Engineer: The target is a flagellar export chaperone from Salinisphaera: MNEQQQDIVAGYAALLELNKKMIEIAVAGEWENLVEMKSEHLCQVETLMSIEYDVAVNDAFREAKRAVLIQIAATEQELRDRLQLRMDELSGAISQARSQRRVKKAYEKAAIC

The starting design is a 71-residue minibinder: KKKKKIKKLKKVFKKWLKLSRKFWELLFFPRPPGPSQEELREFAEAFIEVAEAIKTAEKDVEEVVEAEEED

Predicted structure:
Amino acid sequence: MNEQQQDIVAGYAALLELNKKMIEIAVAGEWENLVEMKSEHLCQVETLMSIEYDVAVNDAFREAKRAVLIQIAATEQELRDRLQLRMDELSGAISQARSQRRVKKAYEKAAIC
Amino acid sequence: KKKKKIKKLKKVFKKWLKLSRKFWELLFFPRPPGPSQEELREFAEAFIEVAEAIKTAEKDVEEVVEAEEED
Repeated sequence: MNEQQQDIVAGYAALLELNKKMIEIAVAGEWENLVEMKSEHLCQVETLMSIEYDVAVNDAFREAKRAVLIQIAATEQELRDRLQLRMDELSGAISQARSQRRVKKAYEKAAIC
Repeated sequence: KKKKKIKKLKKVFKKWLKLSRKFWELLFFPRPPGPSQEELREFAEAFIEVAEAIKTAEKDVEEVVEAEEED
């Protein structure tokens, strides 16, 4: 691979590292930091695609890029799963708290009578 | 209100899943051109909306739980 191809593969590796950090941030519940990191991620993707548009392609470059993209896809799926899990947790917590409040209020009403 | 915010969160998440699936397909099927600049921005914006909606929902859960404890 030539130097430009190596730089592009390194760029995809940097995107992979951003994805790994976004997963950690999501697990920690740091949503403002997650938004900031996604904005940086977008900037890097746009830059890479503009650079890669005219790059020479050979088998070595294609395979190196594919290896990183497979990892990126895995981290994207992991991030989706984490966000879905958090959404389900919050929906369940609200439903459970409301159910407990209704039961408590019904008991208190019956006790007054 | 809070039930409405959970419904909005689910809607925004579904939008993001559709865009994420489309983005994935573009990456794994190496057809020129790849994802457009507009598609990348839509994907990022939908993700940001999900993150902000989760933050809002967390505040709602805290309020509901705190009200339950004070009774």

Where do they meet?

Analyst: Two binder helices lie against a helical target surface. It includes hydrophobic Trp31, Leu83, Met87, Leu90 and Ile94, along with charged Arg80, Arg86 and Arg101. Every structure and outcome here is computed, with no lab measurement behind it.

Engineer: Each step modifies the best design so far. Is a binder with Trp16Tyr, Val61Ile and Glu68Ile worse at binding?

Analyst: No, they're predicted to be comparable, so the start stays. Positions 16 and 61 keep their partners. Ile68 trades a salt bridge with the target's Arg101 for packing against Ala97, Arg98 and Arg101.

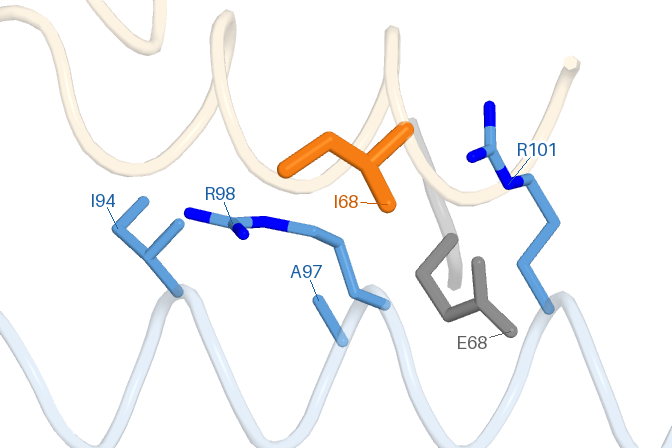
Glu68Ile near Ala97, Arg98 and Arg101, with the old side chain gray, the new one orange and target residues blue. Dashes in these pictures mark polar contacts in a single prediction; the description keeps to bonds found in a majority of the models.

Engineer: How do Ser20Phe, Phe47Ile and Glu68Asp affect the bound state?

Analyst: It is predicted to be greatly destabilised, with no reliable pose. Ser20 originally hydrogen-bonds to the target's Arg80, while Phe47 sits against Leu34, Lys38, Leu79 and Leu83. Losing either interaction could be responsible.

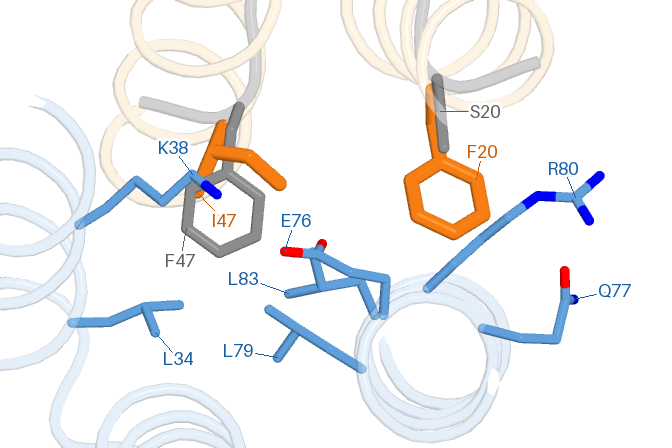
Phe47Ile and Ser20Phe beside target Leu34, Lys38, Arg80 and Leu83.

Engineer: Are Trp24Tyr, Glu68Asp and Asp71His harmful or helpful?

Analyst: Neither; the prediction is roughly neutral. Tyr24 gains a hydrogen bond to the target's Glu76, and His71 finds no lasting partner. Asp68 keeps the Arg101 salt bridge, making it an unlikely culprit in the previous step.

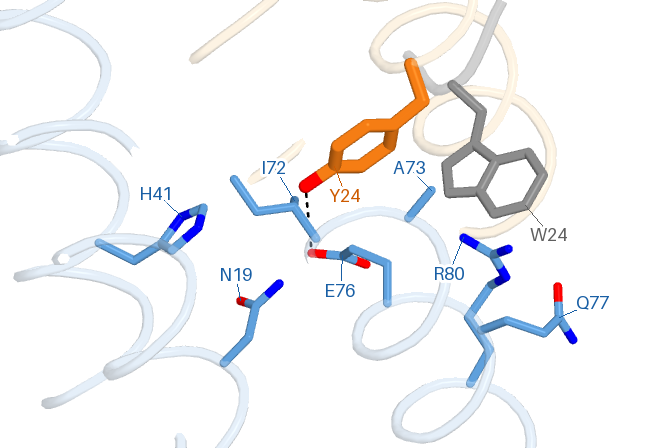
Trp24Tyr near target Glu76, Gln77 and Arg80.

Engineer: With Leu40Phe, Phe47Lys and Val61Gln, does the binder hold on as well?

Analyst: No, it is predicted to hold on far less well, and cannot be placed confidently. All three original residues make hydrophobic contacts, Leu40 with the target's Val45 and Met49. Burying lysine or glutamine on greasy patches is plausibly costly.

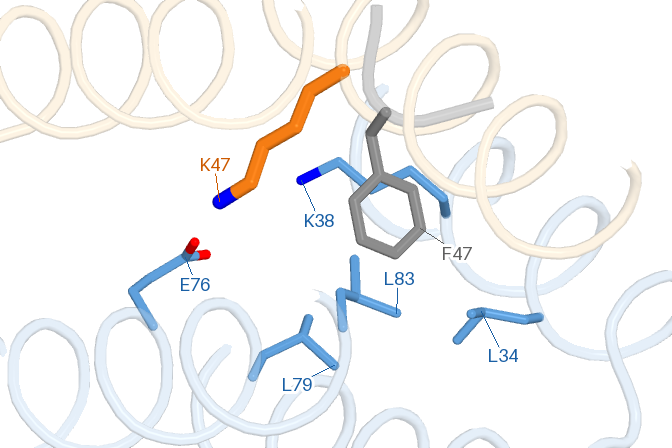
Phe47Lys, overlaid on the earlier pose, among target Leu34, Lys38, Leu79 and Leu83.

Engineer: What would you anticipate from Lys2Leu, Ile6Tyr, Lys10Glu and Glu68Ile?

Analyst: Essentially no change in predicted binding. Leu2 reaches the target's Ile94, Tyr6 hydrogen-bonds to Met87's backbone, Glu10 touches Met87, and Ile68 again replaces a salt bridge with packing. New contacts need not mean improvement.

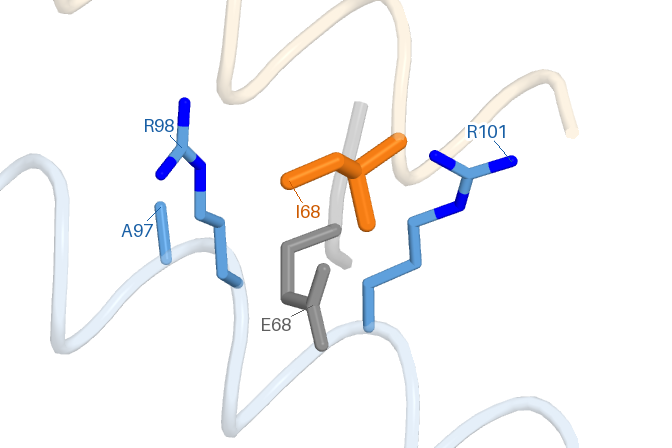
Glu68Ile beside target Ala97, Arg98 and Arg101.

Engineer: Sort Lys10Gln, Phe47Tyr and Val50Ile: stronger binder, weaker binder or no change?

Analyst: A much weaker binder by prediction, without a dependable pose. Lys10 and Val50 originally only graze the target. I suspect that Tyr47's hydroxyl suits the leucine-lined patch poorly, though it is not tested alone.

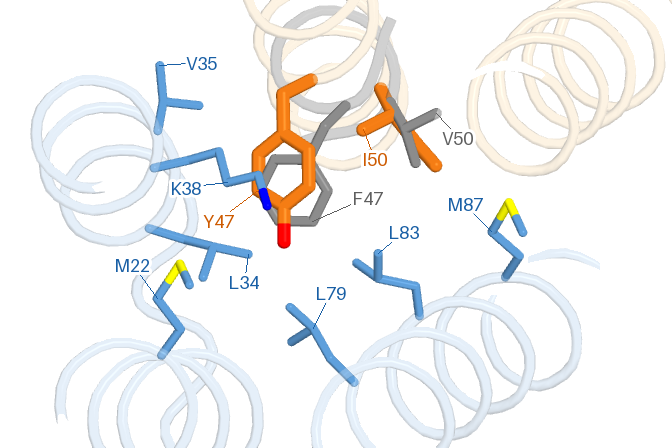
Phe47Tyr and Val50Ile near target Leu34, Leu79 and Leu83.

Engineer: Is the variant with Lys10Glu, Phe13Tyr, Trp16Tyr and Phe47Ala worse?

Analyst: Yes, predicted to be far worse, with no settled pose. Glu10 and Tyr16 have both appeared in neutral variants. Alanine removes the ring at 47, and every variant that changes this position has fared badly, so it is the likeliest cause.

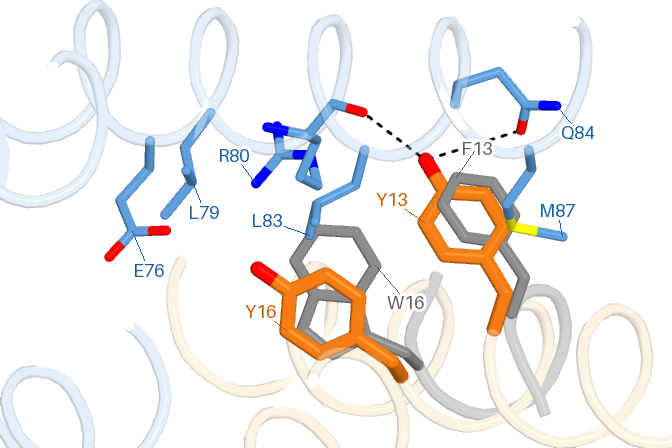
Phe13Tyr and Trp16Tyr by target Arg80, Leu83, Gln84 and Met87.

Engineer: What do Lys10Met, Phe43Ala, Ala44Glu and Ile54Leu do to the bound state?

Analyst: They are predicted to destabilise it severely, leaving the pose uncertain. Glu44 puts a charge where alanine meets the target's Leu42, and Leu54 reshapes a contact with Trp31 and Leu83. Either might matter, as might losing Phe43's bulk.

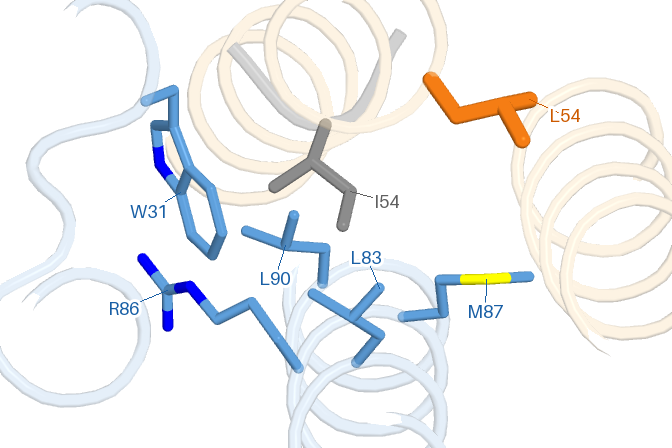
Ile54Leu, overlaid on the earlier pose, near target Trp31, Leu83 and Leu90.

Engineer: Are Phe13Leu, Gln37Tyr and Asp71Trp harmful or helpful?

Analyst: Harmful in the prediction, so we still keep the start. Phe13 spans the target's Leu83, Gln84 and Met87, whereas Leu13 retains only Gln84. Tyr37 gains packing on Glu46 and Trp71 brushes Lys105, apparently too little to compensate.

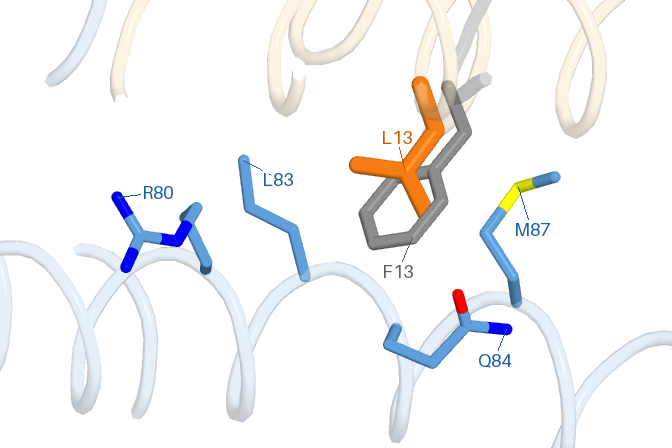
Phe13Leu beside target Leu83, Gln84 and Met87.

Engineer: With Trp16Tyr, Leu17Asp and Val64Tyr, does it hold on as well?

Analyst: Yes, and far better by prediction, making this the best design so far. Asp17 turns a packing contact with the target's Arg80 into a salt bridge. Tyr64 lies against Ile94 and Ala97, where valine hardly reaches. Tyr16 keeps the same partners, so the other two look more influential, but neither is isolated.

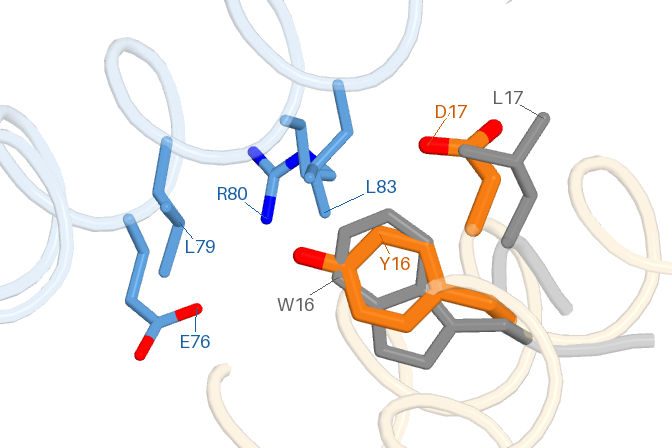
Trp16Tyr and Leu17Asp near target Arg80 and Leu83.

Engineer: What would you anticipate from adding Phe13Tyr, Ala44Ser, Ala53Leu and Glu68Ile?

Analyst: A predicted improvement, and all four carry forward. Tyr13 preserves the ring's packing and adds a hydrogen bond to the backbone of the target's Arg80. Ser44 stays against Leu42, while Leu53 has no stable target contact. Ile68 adds packing on Arg101 and a backbone hydrogen bond to Lys104, though earlier variants containing it were neutral.

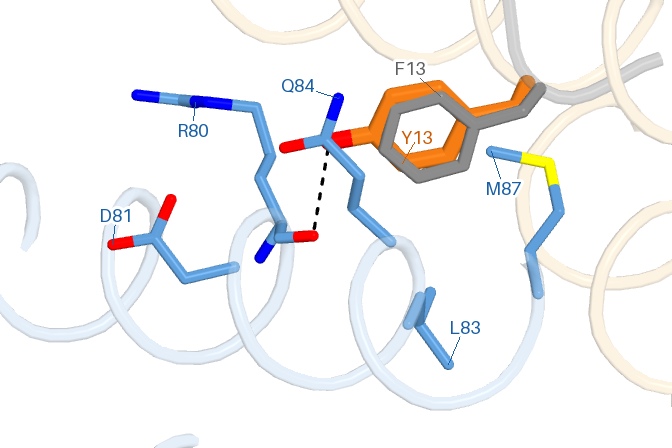
Phe13Tyr among target Arg80, Leu83, Gln84 and Met87.

Engineer: Which bin for Ile6Asn, Tyr16Ser, Phe23Trp and Glu69Val?

Analyst: A much weaker predicted binder, in a shifted pose. Asn6 gives up the target's Leu90, Ser91 and Ile94. Ser16 hydrogen-bonds to Arg80 but loses Leu83, and Trp23 leaves Met49 for Leu69 and Ile72. Val69 has no partner. Removing hydrophobic support from the first helix probably contributes.

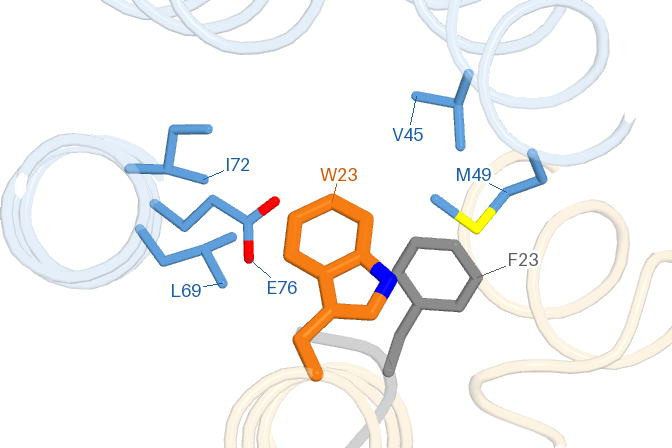
Phe23Trp near target Val45, Met49, Leu69 and Ile72.

Engineer: Is the Leu40Gln, Ile54Pro and Val65Thr variant worse?

Analyst: Yes, far worse in the prediction, with no trustworthy pose. Proline may disrupt the second helix where Ile54 meets the target's Trp31, Leu83 and Arg86. Gln40 also puts a polar group where leucine covers Leu42, Val45 and Met49.

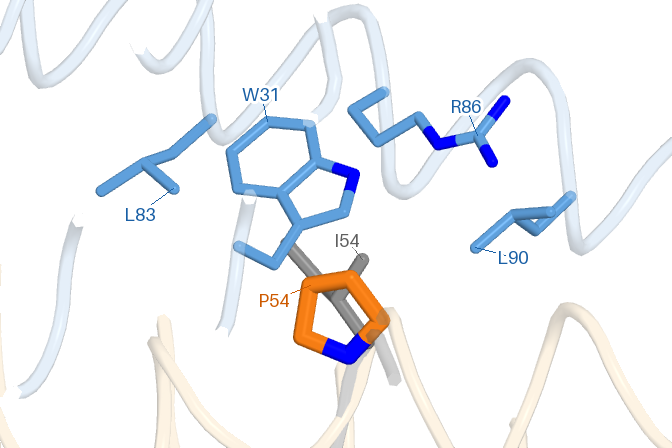
Ile54Pro beside target Trp31, Leu83 and Arg86.

Engineer: How do Lys1Asn, Ala57Leu and Val61Ile affect the bound state?

Analyst: It is predicted to be stabilised, and this becomes the best design so far. Ile61 adds the target's Ala93 to its contacts with Leu90 and Ile94. Leu57 only skims that patch, and Asn1 has no steady partner. Fuller hydrophobic coverage may help, but Val61Ile was also in the neutral first step, so context may matter.

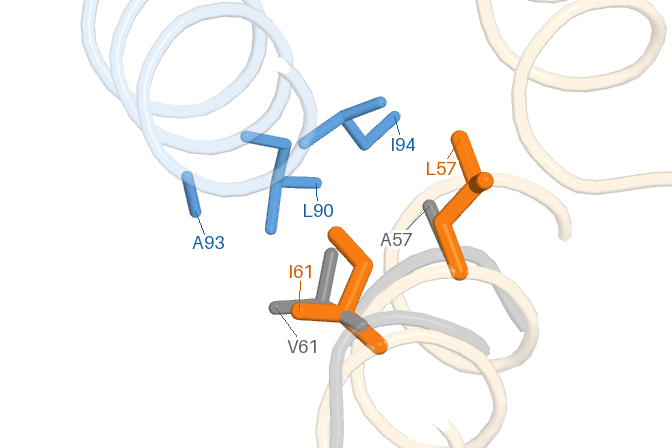
Val61Ile and Ala57Leu by target Leu90, Ala93 and Ile94.

Engineer: Are Lys3Arg, Tyr13Leu, Tyr16Arg and Leu57Trp harmful or helpful?

Analyst: Predicted to be very harmful. The pose moves, and positions 13 and 16 both lose the target's Arg80 and Leu83. Arg3 is left without a partner, and Trp57's new packing from Met87 to Ile94 does not rescue the design. As with the earlier Leu13, the missing ring is a plausible cause; Arg16 may also be repelled by Arg80.

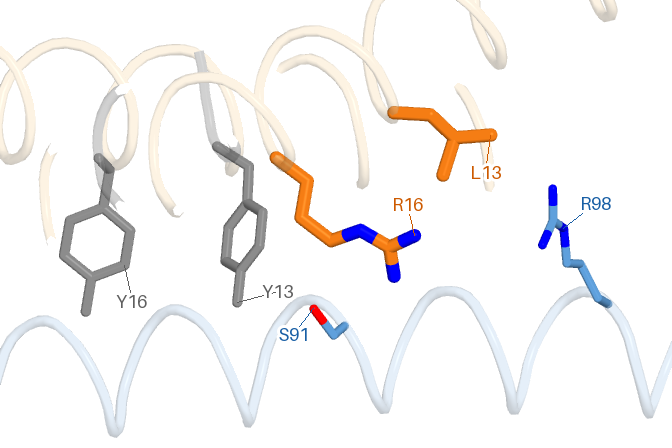
Tyr13Leu and Tyr16Arg with target Ser91 and Arg98.

Engineer: With Lys3Leu, Arg31Lys and Gln37Phe, does it hold on as well?

Analyst: Yes, just as well by prediction, so they are not kept. Leu3 replaces a like-charge approach to the target's Arg98 with packing, and Phe37 settles on Glu46 and Met49. The binder's Lys31 makes no lasting contact. The contacts don't explain the lack of gain.

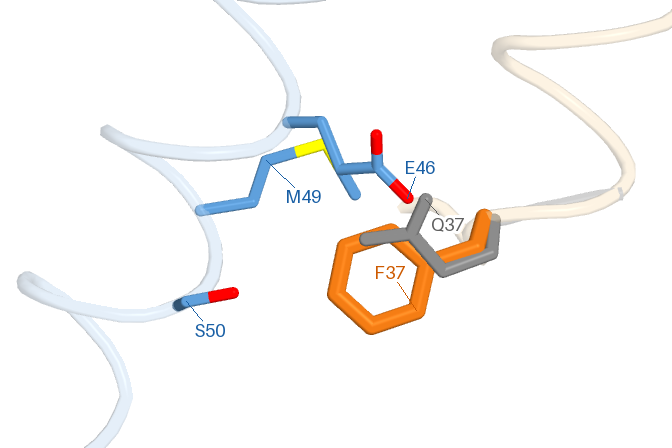
Gln37Phe near target Glu46 and Met49.

Engineer: What would you anticipate from Ser20Asp, Phe28Ile and Arg31Lys?

Analyst: Essentially no predicted change, and the best design so far stands. Ser20 hydrogen-bonds to the target's Glu76 and Arg80. Aspartate forms a salt bridge with Arg80 but brings its charge close to Glu76, so the effects may cancel. Ile28 keeps the packing on Arg66, Leu69 and Ile70.

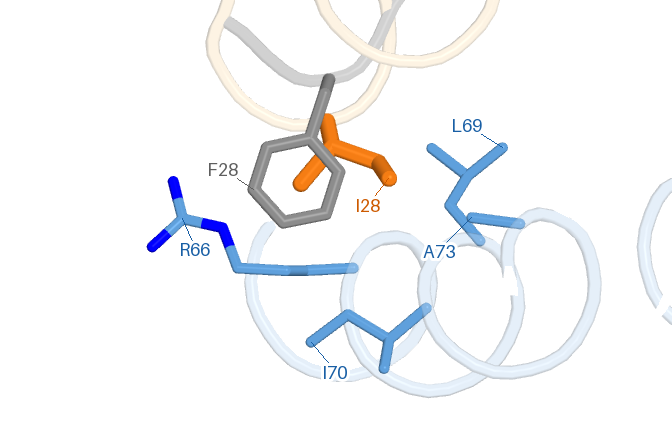
Phe28Ile against target Arg66, Leu69 and Ile70.

Engineer: Which bin for Lys10Leu, Arg21Glu, Trp24Lys and Glu69Asp?

Analyst: A much weaker binder by prediction. Trp24 nestles among the target's His41, Leu69, Ile72 and Glu76. Lysine abandons that packing, hydrogen-bonds to Gln77 and brings positive charge near Arg80. That probably outweighs Glu21's new salt bridge with Arg80, since positions 10 and 69 change little in their contacts.

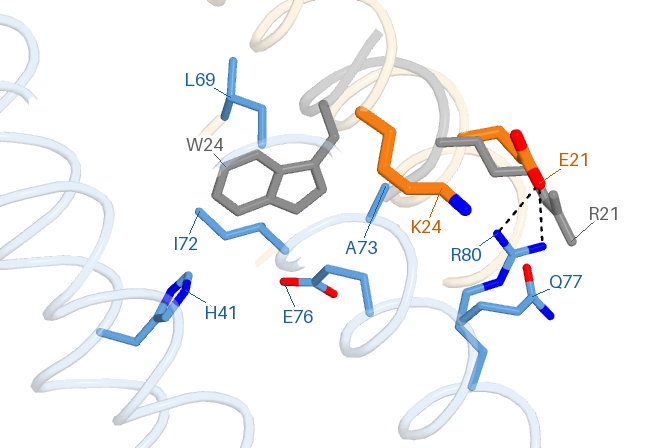
Trp24Lys and Arg21Glu near target His41, Ile72, Glu76 and Arg80.

Engineer: Which design is best overall?

Analyst: The one completed by Lys1Asn, Ala57Leu and Val61Ile. It also carries Phe13Tyr, Trp16Tyr, Leu17Asp, Ala44Ser, Ala53Leu, Val64Tyr and Glu68Ile, and is predicted to bind far better than the start: NKKKKIKKLKKVYKKYDKLSRKFWELLFFPRPPGPSQEELREFSEAFIEVAELIKTLEKDIEEYVEAIEED

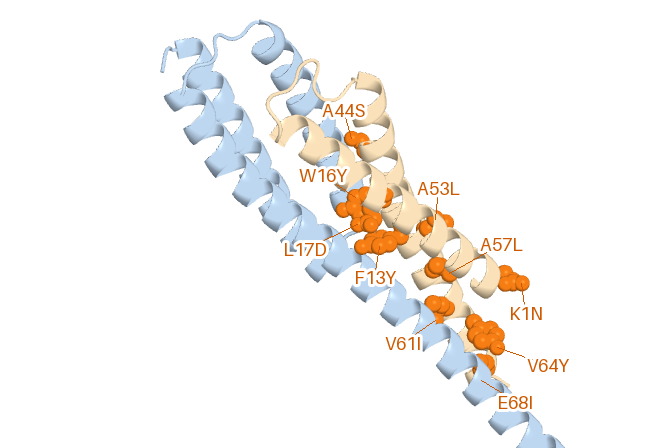
The final complex, with the target pale blue, the binder pale orange and side chains that differ from the start as orange spheres.

Engineer: What does this target want from a binder?

Analyst: The predictions favor aromatic rings at binder positions 13, 16 and 24, and phenylalanine at 47, with an acid at 17 facing the target's Arg80. They favor hydrophobic residues at 6, 40, 54 and 61, a small one at 44, and Tyr64 and Ile68 along the target's helix around Ala97 and Arg101. The binder's Lys55 and Glu58, never varied, form salt bridges with Glu32 and Arg86.

Avoid replacing Phe47, losing those rings, putting polar groups at 6, 40 or 61, adding positive charge near Arg80, or placing proline within a helix. Because substitutions come in groups, each of these preferences remains an inference.